# An antibody Fv against a Dependentiae acylphosphatase

The starting design is an antibody Fv that sits across a helix and the neighbouring strands of acylphosphatase from a Dependentiae bacterium. Every structure and outcome here is computed, so all that is said about binding is prediction.

Target: MKKCLKIMFSGDIPENFLKKSVQKYAQDLEIEGTAQHISSDQGVKIIACGLIETVEELLDVIHKEAAKIGIEDIQIEPFIKEKDYRGVFRIIE

Starting design: VH: QVQLQESGPGLVAPSQSLSITCTVSGFSLNDYGMNWVRQPPGKGLEWLGMIFRLGYTEYNSALKSRLSISKDNSKSQVFLKMNSLHTDDTARYYCAREENFVLDYWGQGTTVTVSS VL: DIVLTQSPASLSASVGETVTITCRASGNIGGWIAWYQQKQGKSPQLLVYYADNLEDGVPSRFSGSGSGTQYSLKINSLQPDDFGSYYCQHSLLPKTFGGGTKLEIK

A model of the two together, with the target as the first chain:
């Protein structure tokens, strides 16, 4: 069963964070979706879709990587997939 | 054989702190998240918070300022601490194992009464 | 936080009847919902996860359904052992429970 999460947090987030700390692990876990910086909130929005156990593993990684940069508040919501990400996890500029 | 057992103080005075220990066997705390849930007498279930297998925590928004969850993987123990107790905190307190976002095993619970 | 409105709050039914308990979410929860049974004086037990998946060892007369904001637990052919309380739960984060449904068998 595939499920999608929307994961959001804000703070002083390095420019390369999504590539180094999110996209790599999402690709290794065969998770599809997107990640993008949200300039108005100085934060990030991550859409992660995959098998529930792999999405749980990505969430573990995101908690760990966010903690390294001082982020402790992470918002997690259901995401209702409207588009096929075609097996790819992309960073949206 | 998965087992969870809560151990708590029974009776606690208002304004004091509550400490409850959940001791587990049959699985490793490195592999599963653990949750705390309470149930006041005659009322429903209320999620308190959880600790992920990597040690990150999430809490009930309304109780977050009073809660602390921690664990000791080598002792197979998870700890709940709640500060500034009120009589409304009288409840049966459960620990529960999480697998893939659901609570598949629960302890028997331990009753805590907050009374002067 | 997701608020779950569970109905009915209590229900009486006879052995052999079919009952349905409903759970309405304050927002679309995408099937991130579980159902638990709690018999008098006992701990809760997982019945259904991800809206419609039956936990191992749970009798097939139990079933979950729904999508979006509307979810249900159905119990076919009620047995005496089925009385107790039932809770829906938003299984993501923060987790929240419905208010419960007390099922009494006549």
């Amino acid at each position: 069963m595939k499920k999608c999460l929307k994961i959001m947090f804000s703070g002083d987030i390095p420019e390369n964070f999504l590539k180094k700390s999110v996209q790599k692990y999402a690709q290794d876990l065969e998770i599809e979706g997107t990640a993008q910086h949200i300039s108005s909130d100085q934060g990030v929005k991550i859409i992660a879709c995959g098998l529930i156990e792999t999405v749980e593993e990505l969430l573990d990684v995101i908690h760990k990587e966010a903690a390294k940069i001082g982020i402790e508040d992470i918002q997690i919501e259901p995401f209702i997939k409207e588009k096929d990400y075609r097996g790819v996890f992309r960073i949206i500029e | 054989q998965v087992q969870l057992q809560e151990s708590g103080p029974g009776l606690v005075a208002p304004s004091q702190s509550l400490s409850i220990t959940c001791t587990v066997s049959g699985f490793s705390l490195n592999d599963y998240g653990m949750n705390w849930v309470r149930q006041p007498p005659g009322k429903g279930l209320e999620w308190l918070g959880m600790i992920f297998r990597l040690g990150y925590t999430e809490y009930n928004s309304a109780l977050k300022s009073r809660l602390s969850i921690s664990k000791d993987n080598s002792k197979s123990q998870v700890f709940l601490k709640m500060n500034s107790l009120h009589t409304d905190d009288t409840a049966r307190y459960y620990c529960a194992r999480e697998e893939n976002f659901v609570l598949d095993y629960w302890g028997q619970g331990t009753t805590v009464t907050v009374s002067s | 936080d997701i608020v779950l409105t569970q109905s009915p709050a209590s229900l009486s039914a006879s052995v052999g009847e079919t009952v349905t308990i409903t759970c309405r979410a304050s927002g679309n929860i995408g099937g991130w919902i579980a159902w638990y049974q709690q018999k008098q004086g006992k701990s809760p037990q997982l019945l259904v996860y991800y809206a419609d998946n039956l936990e191992d060892g749970v009798p097939s007369r139990f079933s979950g359904s729904g999508s979006g904001t509307q979810y249900s637990l159905k119990i076919n052919s009620l047995q005496p052992d089925d009385f107790g309380s039932y809770y829906c739960q938003h299984s993501l984060l923060p987790k929240t429970f419905g208010g419960g449904t007390k099922l009494e068998i006549k």

Binder residues carry H: or L: for the heavy or light chain, numbered sequentially along each; unprefixed residues are the target's. CDR-H2 and CDR-H3 face the acid-rich helix running from Ile52 through Lys64. The light chain covers Ile52 and the largely hydrophobic strand surface around Leu5, Ile76 and Pro78. Each round mutates the reference, the best design so far.

## CDR-H2 and the helix

Round 1 changes H:Arg53 to Val and ranks far worse. The arginine packs against Asp60 and forms a salt bridge with it, while the variant has no reliable pose. A short, neutral valine presumably cannot replace that charge pairing.

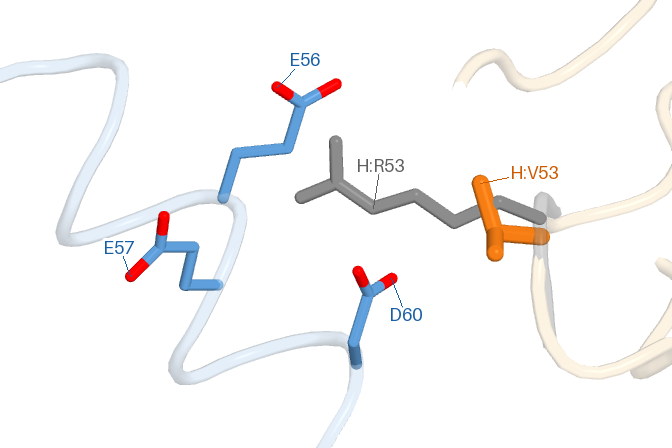
H:Arg53 to Val, overlaid on the reference pose near Glu56, Glu57 and Asp60, with the old side chain gray, the new one orange and target residues blue. Only one of the repeated predictions is pictured each time, with dashes for its possible hydrogen bonds; the text follows the consensus of the predictions, so the two can differ.

Round 2 combines H:Phe52 to Leu, L:Asn28 to Ser and L:Leu93 to Phe, and ranks worse. H:Leu52 keeps His63 but loses Leu59, and L:Ser28 gives up Ile80. L:Phe93 adds Leu59 to its Ile76 contact, perhaps too little to repay the packing lost by the two smaller residues.

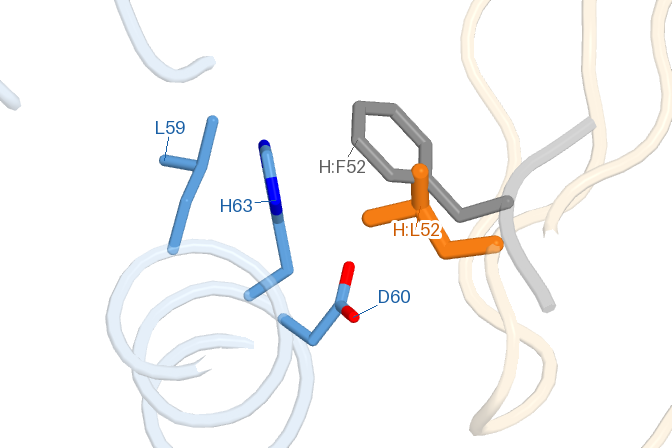
H:Phe52 to Leu beside Leu59, Asp60 and His63.

In round 3, H:Tyr56 to Lys ranks far worse. The tyrosine lies on His63 and Glu72 and hydrogen-bonds to the Glu72 backbone; lysine retains only His63. Other contacts shift too, but a flexible chain is probably a poor substitute for the ring.

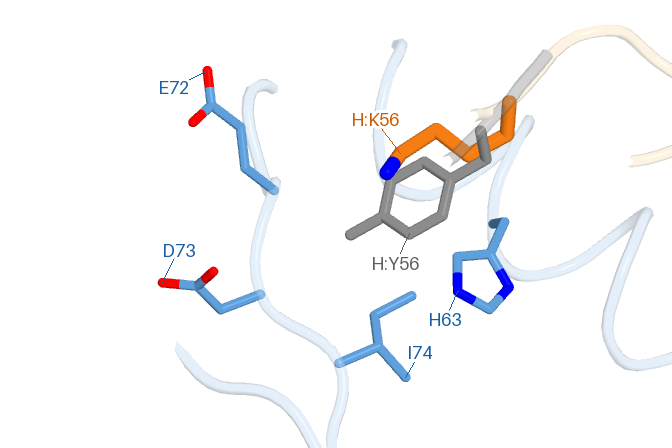
H:Tyr56 to Lys with His63, Glu72, Asp73 and Ile74.

## The strand surface and its surroundings

L:Leu92 to Lys, in round 4, ranks far worse. This CDR-L3 leucine rests on Leu5, Ile76, Glu77 and Pro78. With lysine the complex cannot be modelled confidently, plausibly because a charge is costly to bury on so greasy a patch.

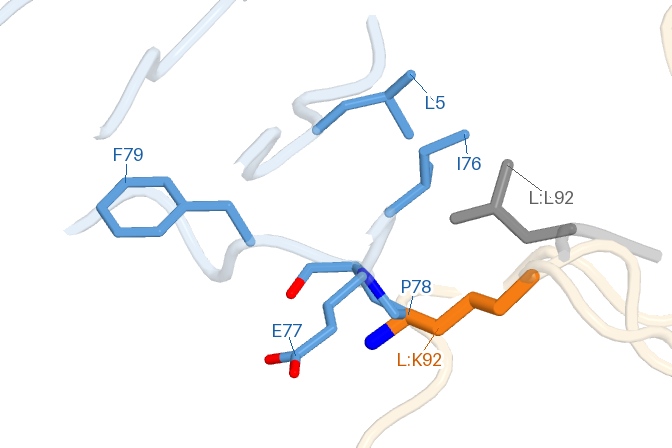
L:Leu92 to Lys, overlaid on the reference pose at Leu5 and Ile76 through Phe79.

Round 5 brings H:Leu54 to Ile, H:Glu58 to Gln and L:Trp32 to Arg, and also ranks far worse. No dependable pose emerges. In the reference, H:Leu54 packs on Asp60 and Lys64, H:Glu58 hydrogen-bonds to His63, and L:Trp32 of CDR-L1 spans Lys3, Leu5, Ile52 and Pro78. Arginine beside Lys3 is suspect, though its effect is not isolated.

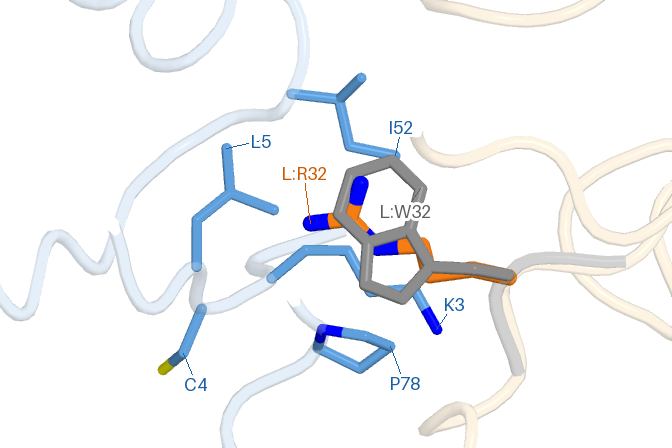
L:Trp32 to Arg, overlaid on the reference pose among Lys3, Cys4, Leu5, Ile52 and Pro78.

Round 6 tries L:Leu92 to Asn, and the ranking is far worse. Asparagine is neutral and near leucine in size, yet the pose is again uncertain. Taken with lysine, this suggests the Leu5 and Pro78 patch needs a nonpolar partner.

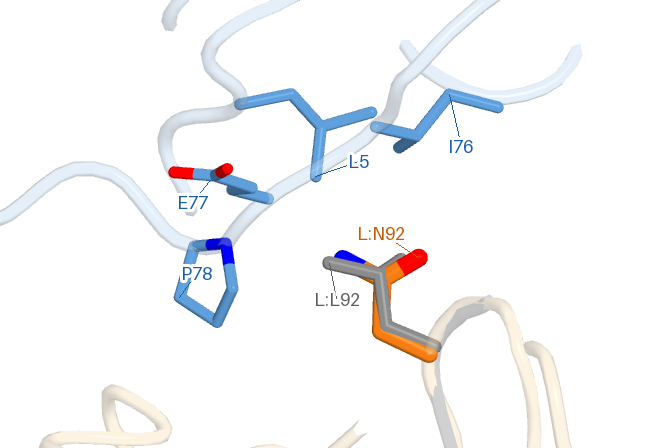
L:Leu92 to Asn, overlaid on the reference pose at Leu5, Ile76, Glu77 and Pro78.

Together, H:Phe101 to Trp, L:Ile29 to Thr and L:Leu92 to Val rank far worse in round 7. H:Phe101 of CDR-H3 normally fits against Ile52, Glu56 and Leu59, while L:Ile29 only grazes Pro78. Tryptophan may crowd the helix and valine may underfill the strand patch, but there is no trustworthy pose to check.

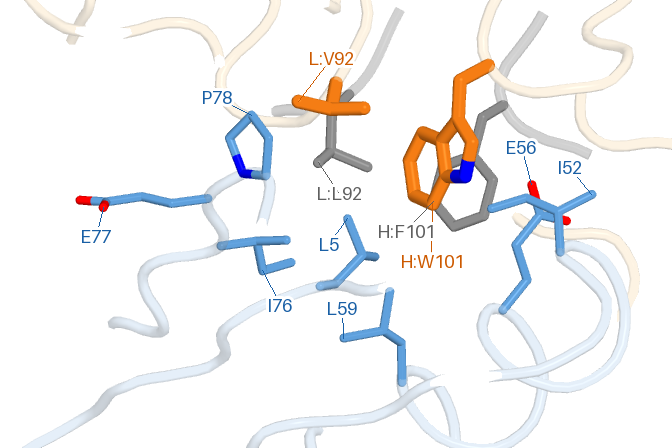
H:Phe101 to Trp and L:Leu92 to Val, overlaid on the reference pose with Leu5, Ile52, Glu56, Leu59 and Ile76 through Pro78.

## The rims, near Lys64 and Ile80

Round 8 changes H:Leu54 to Ser and ranks better. Serine keeps the contacts with Asp60 and Lys64 and hydrogen-bonds to His63, as H:Glu58 ceases to. H:Tyr56 also reaches Ile74, and H:Arg53 reaches Glu56. A small hydroxyl seems to suit this polar stretch better than leucine, and H:Ser54 joins the reference.

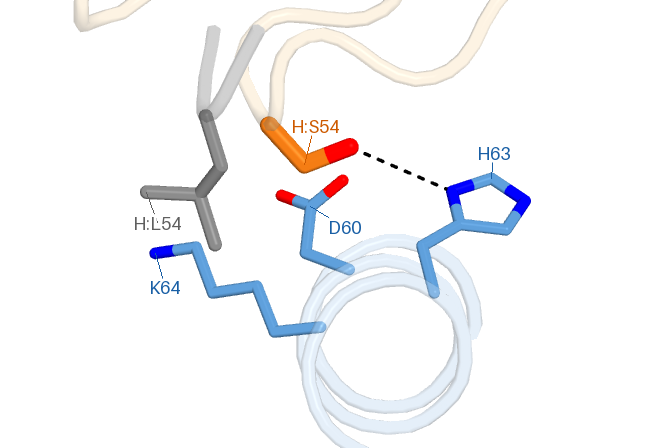
H:Leu54 to Ser beside Asp60, His63 and Lys64.

Pairing H:Asn100 to Ser with L:Gly30 to Leu ranks better in round 9. L:Leu30 keeps glycine's backbone hydrogen bond to Lys3 and adds packing on Pro78, Phe79 and Ile80, although L:Asn28 loses Ile80. H:Ser100 only brushes Ile52, where asparagine packed. The new hydrophobic cover is the likelier benefit, but neither mutation is tested alone. Both carry forward.

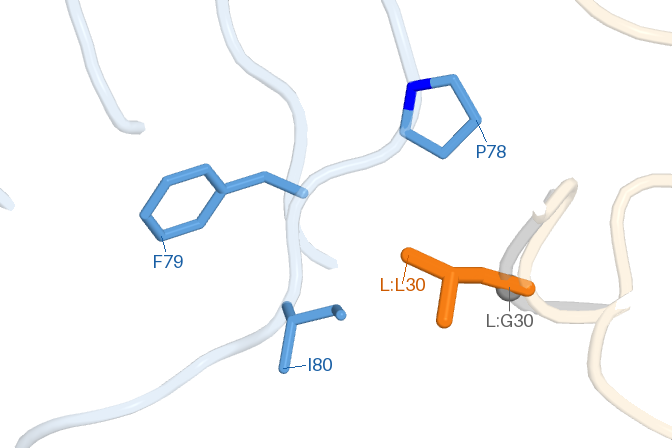
L:Gly30 to Leu against Pro78, Phe79 and Ile80.

## Around His63 and the adjoining strands

H:Phe52 to Glu ranks far worse in round 10, with no convincing pose. The mutation removes a ring from Leu59 and His63 and brings a carboxylate toward Asp60. Lost packing and repulsion could both contribute.

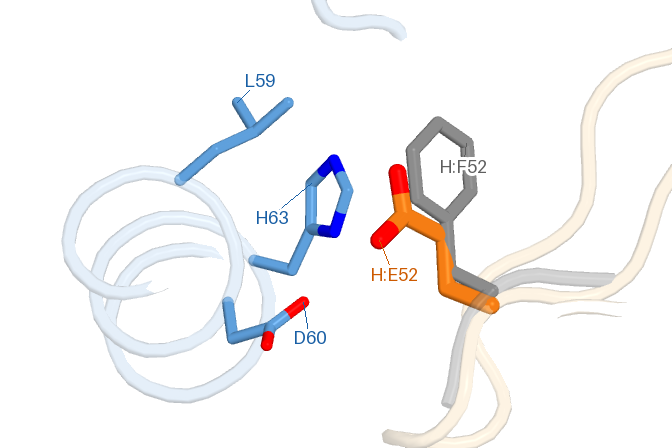
H:Phe52 to Glu, overlaid on the reference pose near Leu59, Asp60 and His63.

Round 11 introduces H:Tyr56 to Trp, L:Leu92 to Ala and L:Leu93 to Trp, and ranks worse. H:Trp56 spreads over His63, Ala67 and Ile71 through Ile74, but lacks tyrosine's hydrogen bonds. L:Trp93 packs on Ile76 and Leu59, while H:Phe101 loses Leu59 and L:Ala92 loses Leu5. Extra peripheral contact apparently does not offset these losses.

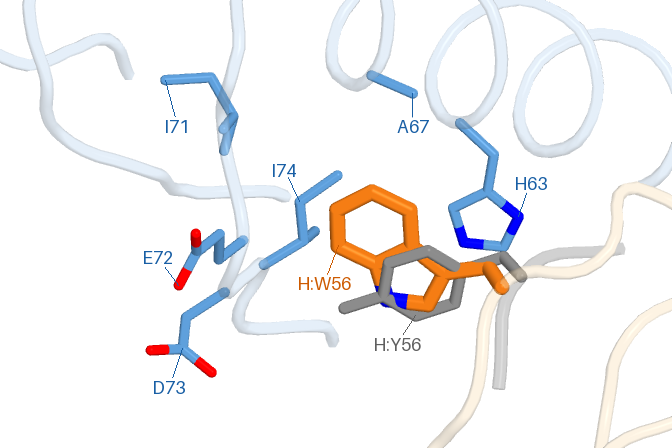
H:Tyr56 to Trp with His63, Ala67 and Ile71 through Ile74.

With H:Ser54 to Asp, H:Tyr56 to Asn and L:Trp32 to Tyr, round 12 ranks far worse. The variant cannot be placed reliably. It puts an acid by Asp60, removes the ring on His63 and shrinks the one spanning Lys3 to Pro78; any of these might be responsible.

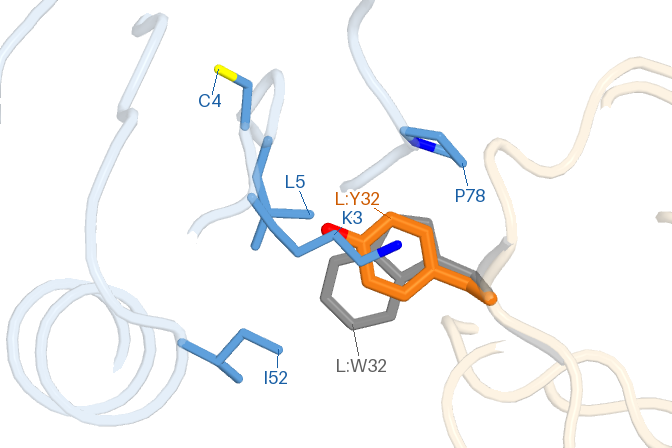
L:Trp32 to Tyr, overlaid on the reference pose among Lys3, Cys4, Leu5, Ile52 and Pro78.

Round 13, L:Leu93 to Glu alone, ranks far worse and leaves the pose unresolved. By now this leucine only skims Ile76, so lost contact hardly explains the drop. Negative charge may be unwelcome near this hydrophobic strand and the acidic surface around it.

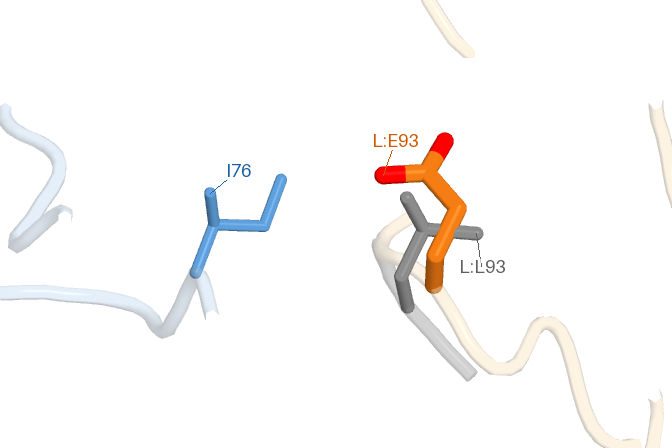
L:Leu93 to Glu, overlaid on the reference pose beside Ile76.

Round 14 makes H:Glu58 to Val, L:Gly31 to Asp and L:Trp32 to Met, and ranks worse. The first two positions make little contact before or after. L:Met32 keeps Lys3 but loses Leu5, Ile52 and Pro78, suggesting that the broad indole matters. H:Ser54 also loses its hydrogen bond to His63.

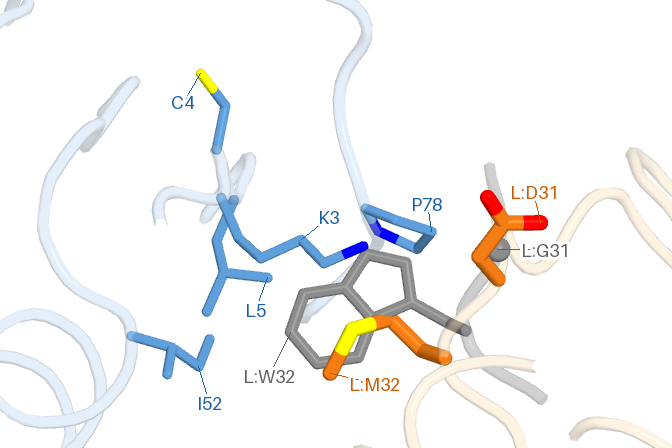
L:Trp32 to Met and L:Gly31 to Asp with Lys3, Cys4, Leu5, Ile52 and Pro78.

## The acidic face of the helix

In round 15, H:Arg53 to His, H:Ser100 to Arg and L:Ile29 to Leu rank far worse. H:His53 hydrogen-bonds to Glu57 and Asp60, but the salt bridge goes, as do the contacts of H:Ser54. H:Arg100 packs on Glu53 and bonds to Glu56 through its backbone, without forming a salt bridge, and L:Leu29 remains marginal. A weakened CDR-H2 hold is the plausible cause.

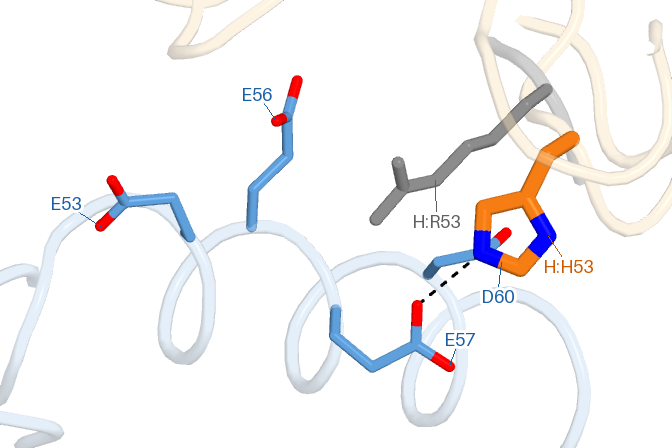
H:Arg53 to His facing Glu53, Glu56, Glu57 and Asp60.

Round 16 combines H:Phe52 to Glu, H:Glu58 to Val and H:Glu98 to Gln, and ranks better. H:Glu98 sat uncomfortably near Glu56; glutamine hydrogen-bonds to it instead, and the backbones of H:Ser100 and H:Phe101 now do too. H:Glu52 gives up Leu59 and hydrogen-bonds to His63, despite lying close to Asp60, while H:Val58 makes only glancing contact. Since H:Glu52 alone ranked far worse, its effect depends on context: removing two other acids may make it tolerable. All three carry forward.

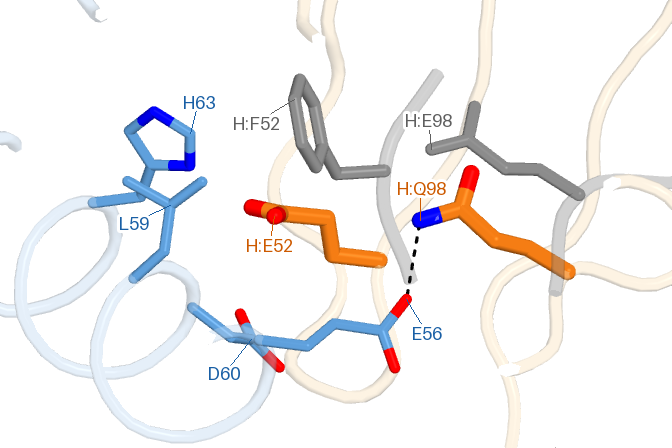
H:Phe52 to Glu and H:Glu98 to Gln with Glu56, Leu59, Asp60 and His63.

H:Arg53 to Asn with H:Phe101 to Trp ranks far worse in round 17, and no credible pose results. In this reference the arginine packs on Glu57 and bonds to Asp60 through its backbone, while the phenylalanine still covers Ile52, Glu56 and Leu59. Losing positive charge or overfilling that site could each be to blame.

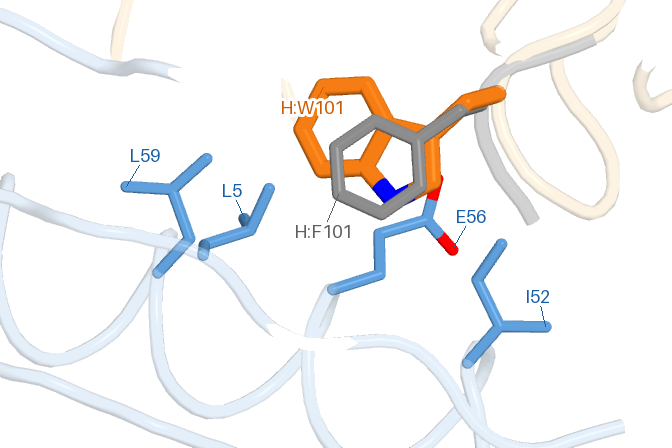
H:Phe101 to Trp, overlaid on the reference pose at Leu5, Ile52, Glu56 and Leu59.

## The whole interface

The round 16 design is the best overall, ranking far better than the start, with a confidently predicted interface. It carries H:Glu52, H:Ser54, H:Val58, H:Gln98, H:Ser100 and L:Leu30.

Final design: VH: QVQLQESGPGLVAPSQSLSITCTVSGFSLNDYGMNWVRQPPGKGLEWLGMIERSGYTVYNSALKSRLSISKDNSKSQVFLKMNSLHTDDTARYYCARQESFVLDYWGQGTTVTVSS VL: DIVLTQSPASLSASVGETVTITCRASGNILGWIAWYQQKQGKSPQLLVYYADNLEDGVPSRFSGSGSGTQYSLKINSLQPDDFGSYYCQHSLLPKTFGGGTKLEIK

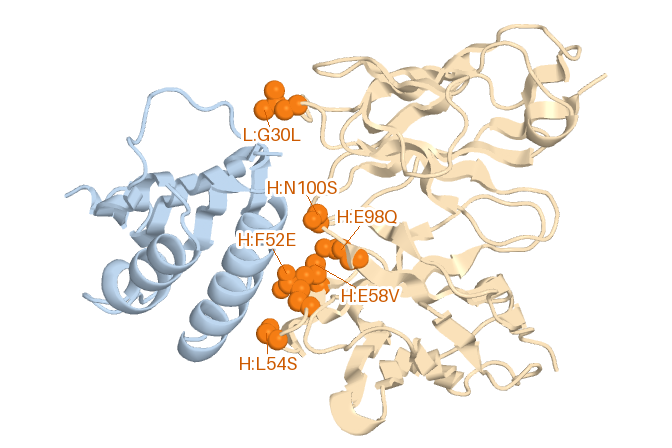
The final complex, with the target pale blue, the binder pale orange and side chains that differ from the start as orange spheres.

Over the strands, the predictions favor hydrophobic cover: L:Trp32 across Lys3, Leu5, Ile52 and Pro78, L:Leu92 on Leu5 and Pro78, L:Leu93 by Ile76, and L:Leu30 reaching Phe79 and Ile80. H:Phe101 extends that cover to Ile52 and Leu59.

Along the helix, they favor a long, positive H:Arg53 near Glu57 and Asp60, a small hydroxyl at H:54, an aromatic H:Tyr56 on His63, and a neutral hydrogen-bonding partner for Glu56 at H:98. They argue against polar or charged residues at L:92, an acid at L:93, and adding an acid at H:52 on its own. Shrinking L:Trp32 or enlarging H:Phe101 also looks unfavorable, though both are tested only alongside other mutations.